User: The target is a DUF4440 domain-containing protein from a Solirubrobacterales bacterium: MHESPEIEGLEQLRDVHVAALNDGDADAWAECFAADAVQMPPNMPANVGIDVIREWSRGFLGAFNAEFSLDPTEAVEAGPDWVIESGAYEIALTPNGGEGEPLRDHGKYITVYQREGERWKMARDIWNSDVPLPAQT

The starting antibody Fv is: VH: QVQLQQSGAELMKPGASVKISCKATGYTSPATRMEWVKQRPGHGLEWIGEINPTSGKTNYNEKFKGKATFTADTSSNTAYMQLSSLTSEDSAVYYCARWRLVGGKGIDYWGQGTSVTVSS VL: DIKMTQSPSSMYASLGERVTITCKASQDIRFQLSWFQQKPGKSPKTLIYRATRLMDGVPSRFSGSGSGQDYSLTISSLEYEDMGIYYCLQSDFYPWTFGSGTKLEIK

Here is the predicted structure of the unmutated complex.
């Protein structure tokens, strides 16, 4: 059984990250990333650098109201300035201003954290769904 | 260190409304929700619904839509539940509980409960 | 709504005995299950989250197990302080639903 390690300051970053999505705060979400970070959403090219990540985050949260949670299941320290974390995510998306059932997804992720002085930043973030693809026709 | 302090017991008449408060101390509201739970003898525990205290977004159990209304005041770190059109079936202990969105923990802290008694 | 069938509804057990309480969900809830203890006159206290994970400060004699639809709470060696009512909660699909509770009394 794997447990998420207690790493100084990292839980605060996870909290800010999750809160930003649930609050619709794209700038707070982007600020979780390092300036040269790479965000890798499924089924699209990577978002390279904080300016691209910020614009994508603004588009995403401008279009959807998100309900989001994280369950980190393993974190590996790779020297004093790096942590590699894997875990599970849950998300439900409702178009902003819309009604009806949210689009639900869940899956797994890897986030690479980099220490910058006394703070942690997300350097790499990749995720993909556990929801099966539709049957081929 | 985290504490949820609820308002005191209420004795109410049928048809009235009551507002229960839940003040959080020892944390701010990032990555959390406030859950509301009803407990009657013989009926166990029932989930009423939840509020994101920062965004104000709510999810209600359909059974309690129209009965319960959630609000939150971020400046005082307090969540509220209003129960309307009270009947004897609303006599219960009501709990607030914190839901953590990080770590898979679900509910990690409970308020002390607020007793509501609706006299006939 | 997901129905949670909790058993037994009540039981007596002796100090030091191994106790098992079960919850069965009406569908797969993917480990999204918590266990709570409620002592007389007190609010519930979380023991186990995500079916198997022990909440901080909870004695190691408590453990959770199960998957899919079938989940259990075990107390490896019953202590006097463990007397109370135990509830499960599923949190996979809204609305969240509780089991009916198990009253544990010590002979």
């Amino acid at each position: 059984m794997h447990e998420s390690p207690e790493i100084e300051g990292l839980e605060q970053l996870r909290d800010v990250h999750v809160a930003a999505l649930n609050d619709g705060d794209a700038d707070a979400w982007a600020e979780c990333f390092a300036a040269d970070a790479v965000q890798m959403p499924p089924n699209m090219p990577a978002n390279v650098g904080i300016d691209v990540i910020r614009e994508w985050s603004r588009g995403f949260l401008g279009a959807f109201n998100a309900e989001f949670s994280l369950d980190p299941t393993e974190a590996v320290e790779a020297g004093p300035d790096w942590v590699i974390e894997s875990g599970a995510y849950e998300i439900a998306l409702t178009p902003n201003g819309g009604e009806g059932e949210p689009l639900r997804d869940h899956g797994k992720y890897i986030t690479v954290y980099q220490r910058e002085g006394e703070r942690w930043k997300m350097a790499r973030d990749i995720w993909n769904s556990d929801v099966p693809l539709p049957a081929q026709t | 260190q985290v504490q949820l302090q609820q308002s005191g017991a209420e004795l109410m008449k049928p048809g009235a409304s009551v507002k229960i408060s839940c003040k959080a101390t020892g944390y701010t509201s990032p990555a959390t929700r406030m859950e509301w739970v009803k407990q009657r003898p013989g009926h166990g525990l029932e989930w009423i619904g939840e509020i994101n205290p920062t965004s104000g977004k709510t999810n209600y159990n359909e059974k309690f839509k129209g009965k319960a209304t959630f609000t939150a005041d971020t400046s005082s770190n307090t969540a509220y539940m209003q129960l309307s059109s009270l009947t004897s079936e609303d006599s219960a202990v009501y709990y607030c509980a914190r839901w953590r969105l990080v770590g898979g923990k679900g509910i990690d802290y409970w308020g002390q409960g607020t007793s509501v008694t609706v006299s006939s | 709504d997901i129905k949670m069938t909790q058993s037994p509804s009540s039981m007596y057990a002796s100090l030091g005995e191994r106790v098992t309480i079960t919850c069965k969900a009406s569908q797969d809830i993917r480990f999204q299950l918590s266990w709570f203890q409620q002592k007389p006159g007190k609010s519930p206290k979380t023991l186990i989250y995500r079916a198997t994970r022990l909440m901080d400060g909870v004695p190691s004699r408590f453990s959770g197990s199960g998957s899919g639809q079938d989940y259990s709470l075990t107390i490896s060696s019953l202590e006097y302080e463990d007397m109370g009512i135990y509830y499960c909660l599923q949190s996979d699909f809204y609305p969240w639903t509780f089991g009916s509770g198990t009253k544990l009394e010590i002979k």

Where do they meet?

Reply: The structures are computed, and every statement about binding rests on scoring their interfaces, with nothing measured. Numbering runs sequentially along each chain; antibody residues carry VH or VL, and the rest are the target's.

The site includes helical residues Arg14, Asp15, Val18, Ala19, Asn22 and Asp23, and strand residues from Asn65 to Pro72. VH Leu101 and VH Gly103 form backbone hydrogen bonds with Leu70, while VL arginines pair with Asp71 and Glu90. Each trial modifies the incumbent, the best design so far, and is compared with it.

User: What does VH Gly103→Tyr do?

Reply: Predicted binding is greatly reduced. The glycine pairs the CDR-H3 backbone with that of Leu70, whereas the variant cannot be placed reliably on the target. This close approach may need glycine's small size or flexibility.

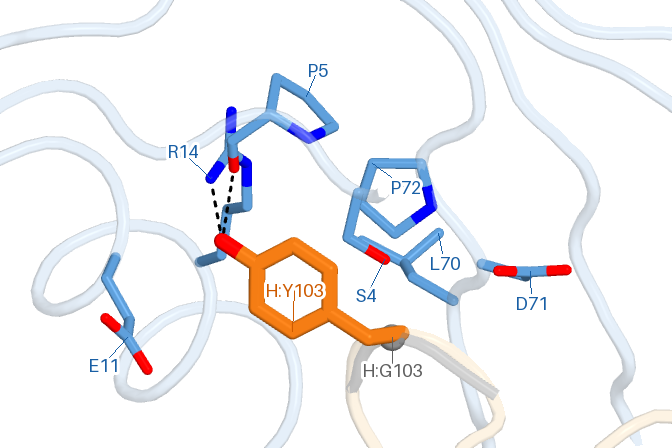
VH Gly103→Tyr near Leu70, Asp71 and Pro72, with the old side chain gray, the new one orange and target residues blue. Dashes in these pictures mark polar contacts in a single prediction; the discussion ignores those that don't recur across predictions.

User: And VH Arg33→Ile?

Reply: Predicted affinity decreases sharply. The CDR-H1 arginine hydrogen-bonds to Asn22, and with isoleucine no dependable complex emerges. A short, branched side chain may be unable to reach that residue.

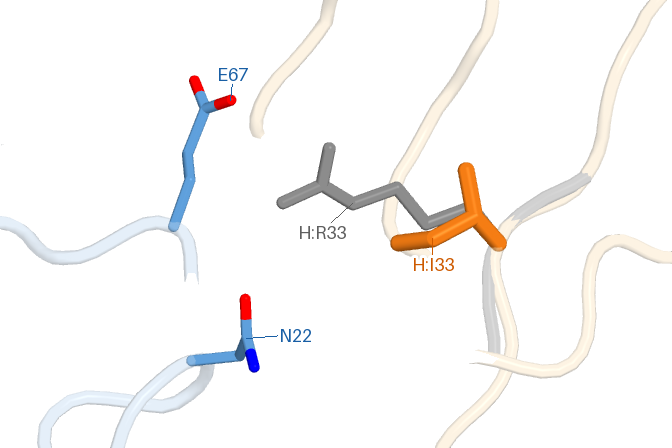
VH Arg33→Ile, overlaid on the earlier design's pose, beside Asn22 and Glu67.

User: How does VH Pro30→Leu fare?

Reply: Predicted binding is improved, making this the incumbent. Proline in CDR-H1 only grazes Ala19, while leucine rests against it, and VH Thr54 gains a hydrogen bond to Asp23. The longer nonpolar side chain plausibly covers the alanine's methyl group better.

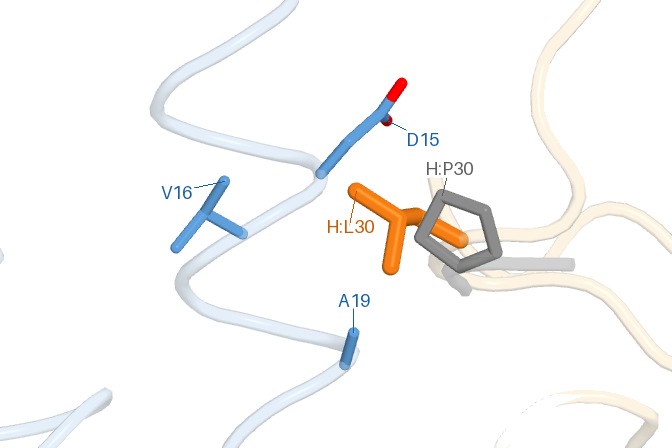
VH Pro30→Leu with Asp15, Val16 and Ala19.

User: What about VL Arg30→Leu?

Reply: There is a large decrease in predicted affinity. The CDR-L1 arginine forms a salt bridge with Glu90 and lies against His106; leucine loses the bridge and hardly reaches the histidine. New hydrogen bonds from VL Gln32 to Glu90 and VL Tyr94 to Glu67 apparently cannot replace a long, positive side chain here.

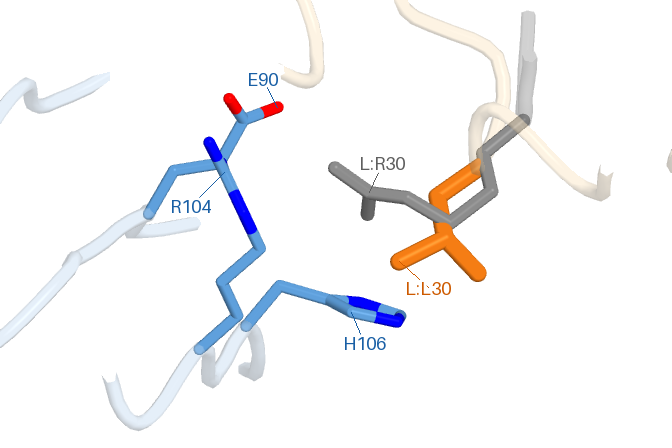
VL Arg30→Leu with Glu90, Arg104 and His106.

User: What comes of VH Arg100→Thr + VH Leu101→His + VL Arg30→Gly?

Reply: Predicted binding is strongly reduced, and the variant's placement is uncertain. In the incumbent, VH Arg100 pairs with Glu11 and Asp15, VH Leu101 sits against Val18 and Ser69, and VL Arg30 pairs with Glu90. Removing positive charges while making a hydrophobic contact polar probably suits this acidic site poorly, though the effects cannot be separated.

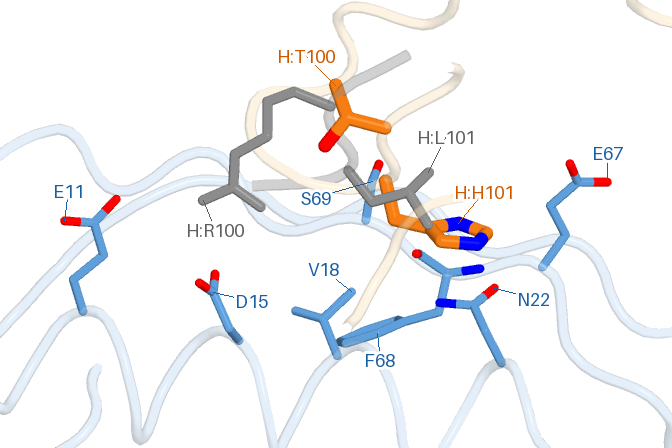
VH Arg100→Thr + VH Leu101→His near Glu11, Asp15, Val18 and Ser69.

User: And VH Thr54→Arg + VH Trp99→Leu + VL Ser91→Asn?

Reply: Predicted affinity increases, and all three mutations are carried forward. In CDR-H2, threonine's hydrogen bond to Asp23 gives way to a salt bridge and packing from arginine. The other two positions make no consistent target contact before or after. Elsewhere, VH Arg33 and VL Tyr94 gain contacts with Glu67, and VL Phe93 with Arg104. The charge pair is a plausible contributor, but the trial does not isolate it.

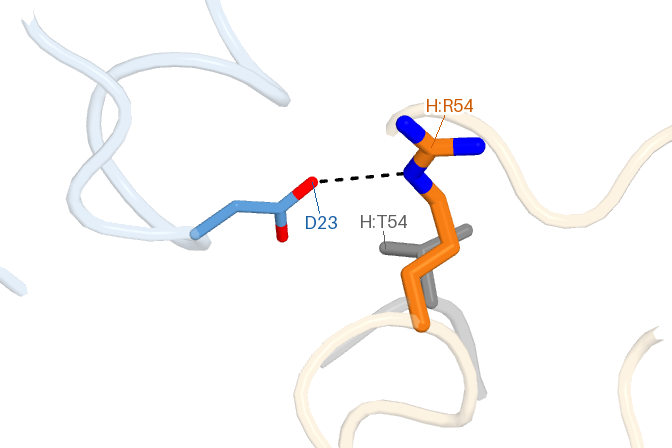
VH Thr54→Arg beside Asp23.

User: What happens with VH Asn52→Trp + VH Arg100→His + VL Tyr94→Lys?

Reply: Predicted binding is reduced by a wide margin. The original residues supply, respectively, a hydrogen bond to Asp23, a salt bridge with Asp15 and a hydrogen bond to Glu67. Tryptophan might crowd the helix, and histidine is mostly uncharged, but the modelled complex is too uncertain to show what matters.

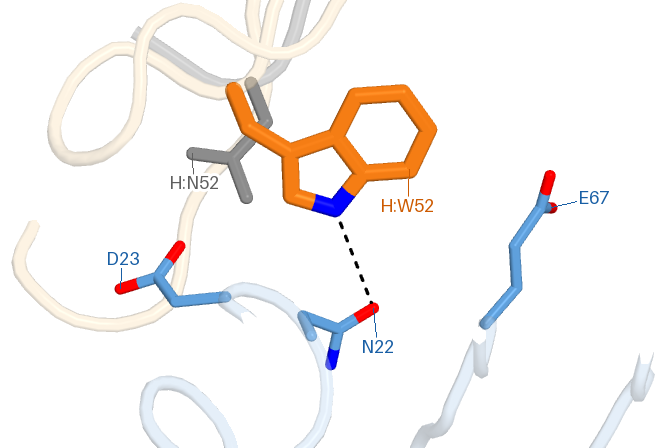
VH Asn52→Trp with Asn22, Asp23 and Glu67.

User: How about VL Phe93→Leu?

Reply: Predicted binding is essentially unchanged, so the incumbent keeps phenylalanine. Either CDR-L3 side chain leans on Arg104, suggesting that this contact does not require an aromatic ring.

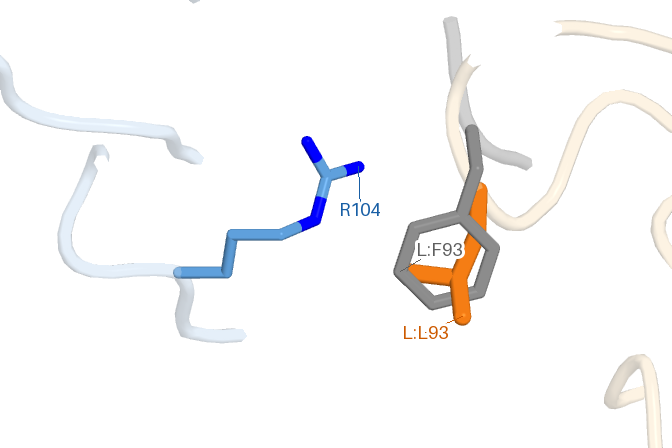
VL Phe93→Leu beside Arg104.

User: What does VH Leu101→Tyr do?

Reply: Predicted affinity decreases steeply. Tyrosine keeps leucine's contacts with Val18, Ser69 and the Leu70 backbone, and also reaches Asn22. Meanwhile, VH Arg33 loses its hydrogen bond to Asn22 and its packing against Glu67. The larger ring may crowd its neighbours, at a cost that new contacts elsewhere with Asp15 and Glu90 do not repay.

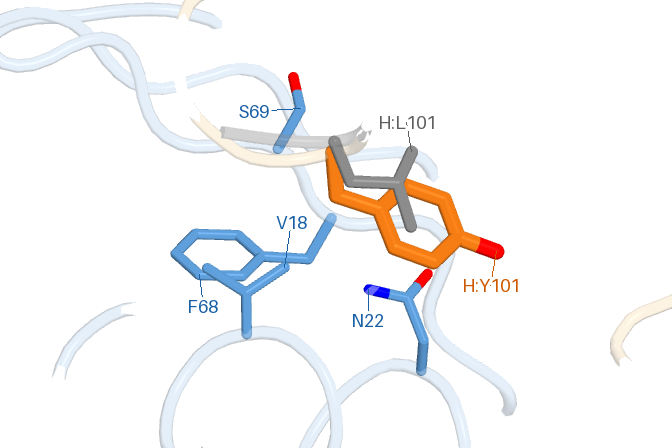
VH Leu101→Tyr among Val18, Asn22, Phe68 and Ser69.

User: And VL Arg50→Tyr + VL Phe93→Met + VL Tyr94→Phe?

Reply: Predicted binding is much reduced, with no trustworthy arrangement of the complex. The mutations remove the charge that pairs with Asp71, the ring against Arg104 and the hydroxyl available to Glu67. Losing polar partners for the two carboxylates is a reasonable explanation, although no single mutation can be blamed.

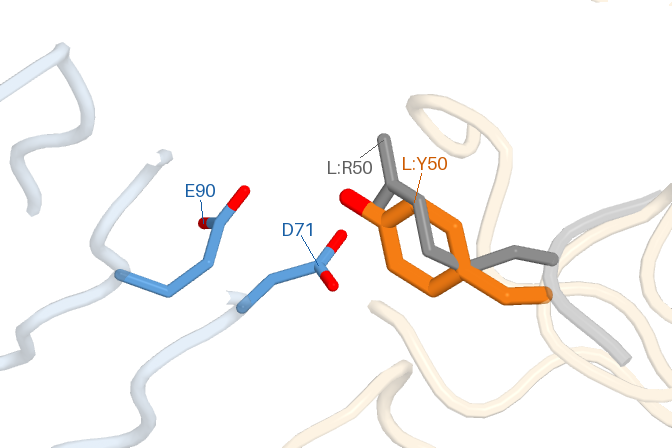
VL Arg50→Tyr, overlaid on the earlier design's pose, near Asp71 and Glu90.

User: What about VH Ala31→Gly + VH Gly103→Ser + VL Tyr94→Phe?

Reply: Predicted affinity decreases greatly. Beforehand, the alanine nestles against Asp15 and Val18, the glycine bonds to the Leu70 backbone, and the tyrosine bonds to Glu67. The variant has no reliable placement, so any of these could be responsible. Its last two positions also feature in earlier losses, which is suggestive without settling the cause.

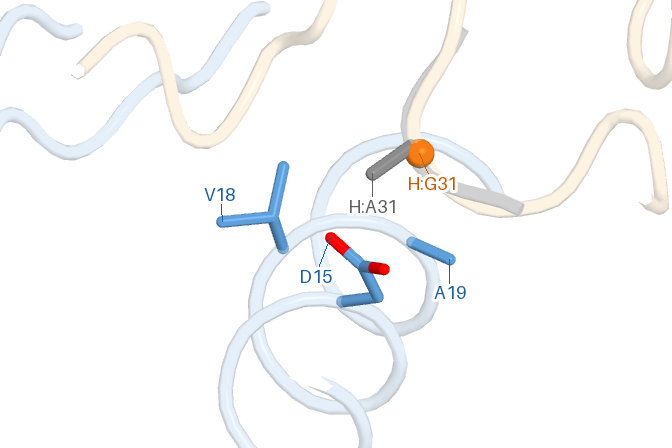
VH Ala31→Gly with Asp15, Val18 and Ala19.

User: How does VH Ala31→Val fare?

Reply: Predicted binding is sharply reduced. Valine retains alanine's contacts with Asp15 and Val18 and adds Ala19. Other residues gain contacts with Asp15 and Glu90, while VH Arg33 loses its packing against Glu67. These changes do not readily explain so large a loss; perhaps a branched side chain fits awkwardly this close to the helix.

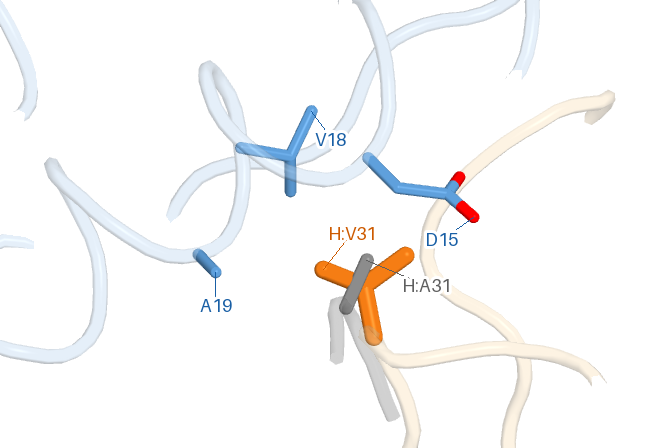
VH Ala31→Val with Asp15, Val18 and Ala19.

User: What follows from VH Ser55→Arg?

Reply: Predicted binding is about unchanged, and serine stays. It only brushes Asn22 and Asp23, whereas arginine lies against Asp23 and hydrogen-bonds to Asn65 and the Asn22 backbone. The cost of ordering and desolvating a flexible, charged side chain may cancel those gains.

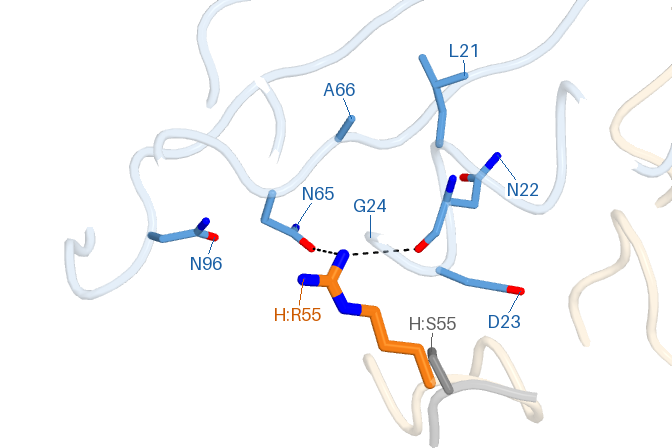
VH Ser55→Arg near Asn22, Asp23 and Asn65.

User: And VH Asn52→Ser + VH Ser55→Arg + VL Arg53→His?

Reply: This brings a large decrease in predicted affinity. VH Arg55 makes much the same contacts as it does alone, but VH Ser52 loses the hydrogen bond to Asp23 and VL His53 loses the salt bridge with Asp71. Despite some new packing elsewhere, VH Arg33 also lets go of Asn22 and Glu67, and VH Asn59 of Glu67. Since VH Ser55→Arg is neutral alone, suspicion falls on one or both of its companions.

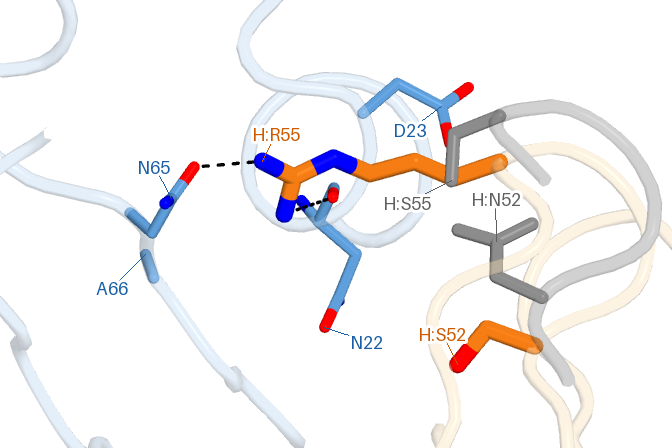
VH Asn52→Ser + VH Ser55→Arg near Asn22, Asp23 and Asn65.

User: What does VH Gly106→Thr do?

Reply: Predicted binding is improved, and the variant becomes the incumbent. Neither residue at this CDR-H3 position touches the target consistently. However, Asp15 gains hydrogen bonds from VH Ser29 and the backbones of VH Leu30 and VH Ala31, while the salt bridges from VH Arg100 to Asp15 and VL Arg50 to Asp71 disappear. The effect looks indirect: threonine may restrict the loop and alter how CDR-H1 meets the helix.

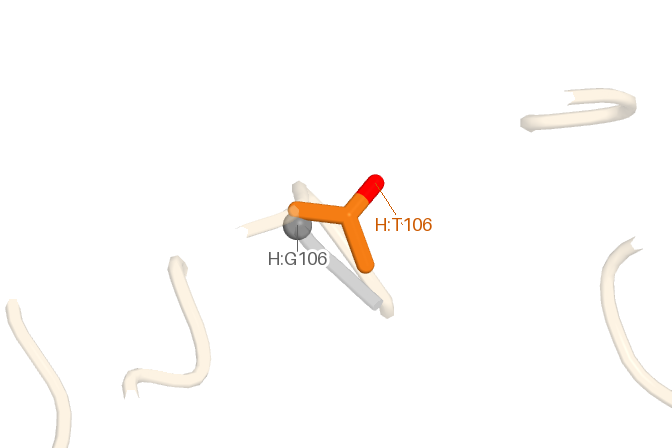
VH Gly106→Thr, with no target residue near enough to be drawn.

User: How about VH Arg33→Phe?

Reply: Predicted affinity increases, and the mutation is kept. In this incumbent, arginine only skims Asn22 and Glu67, whereas phenylalanine settles against Asn22. A flat ring may cover the amide in a way isoleucine cannot. The isoleucine trial, though, replaces an arginine that still makes its hydrogen bond, so the surrounding design may matter as well as shape.

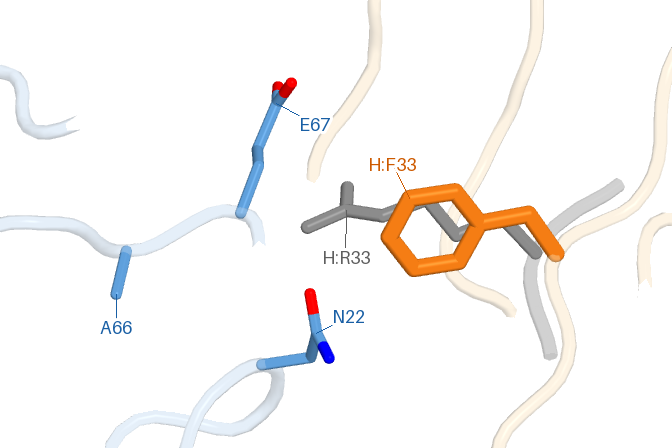
VH Arg33→Phe with Asn22, Ala66 and Glu67.

User: Which design is best overall?

Reply: It carries VH Pro30→Leu + VH Arg33→Phe + VH Thr54→Arg + VH Trp99→Leu + VH Gly106→Thr + VL Ser91→Asn. Predicted binding is greatly improved over the start, and the interface is modelled with confidence.

Its sequence is: VH: QVQLQQSGAELMKPGASVKISCKATGYTSLATFMEWVKQRPGHGLEWIGEINPRSGKTNYNEKFKGKATFTADTSSNTAYMQLSSLTSEDSAVYYCARLRLVGGKTIDYWGQGTSVTVSS VL: DIKMTQSPSSMYASLGERVTITCKASQDIRFQLSWFQQKPGKSPKTLIYRATRLMDGVPSRFSGSGSGQDYSLTISSLEYEDMGIYYCLQNDFYPWTFGSGTKLEIK

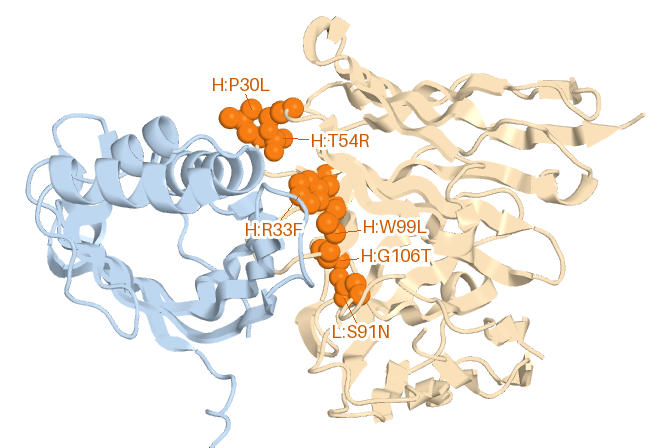
The final complex, with the target pale blue, the antibody pale orange and side chains that differ from the start as orange spheres.

User: What does this target want from a binder?

Reply: The predictions favor a compact core surrounded by partners for acidic residues. At the centre, VH Leu101 and VH Gly103 pair with the Leu70 backbone, and VH Leu101 and VH Val102 cover Val18. Along the helix, they favor leucine at VH 30, a small alanine at VH 31, CDR-H1 hydrogen bonds to Asp15 and, in the final setting, phenylalanine at VH 33 against Asn22. Threonine at VH 106 appears to help indirectly.

Around that core, the favored design pairs VL Arg30 with Glu90, VH Arg54 with Asp23, and both VL Arg53 and, once again, VL Arg50 with Asp71. Only VL Arg30 among these is tested alone. VH Asn52 hydrogen-bonds to Asp23, and VH Asn59 and VL Tyr94 to Glu67. There is some latitude at VH 55 and VL 93.

The predictions argue against tyrosine at VH 101 or VH 103, valine at VH 31, isoleucine at VH 33, and stripping away the partners of Asp23, Glu67, Asp71 and Glu90. Extra contacts alone do not ensure higher predicted affinity.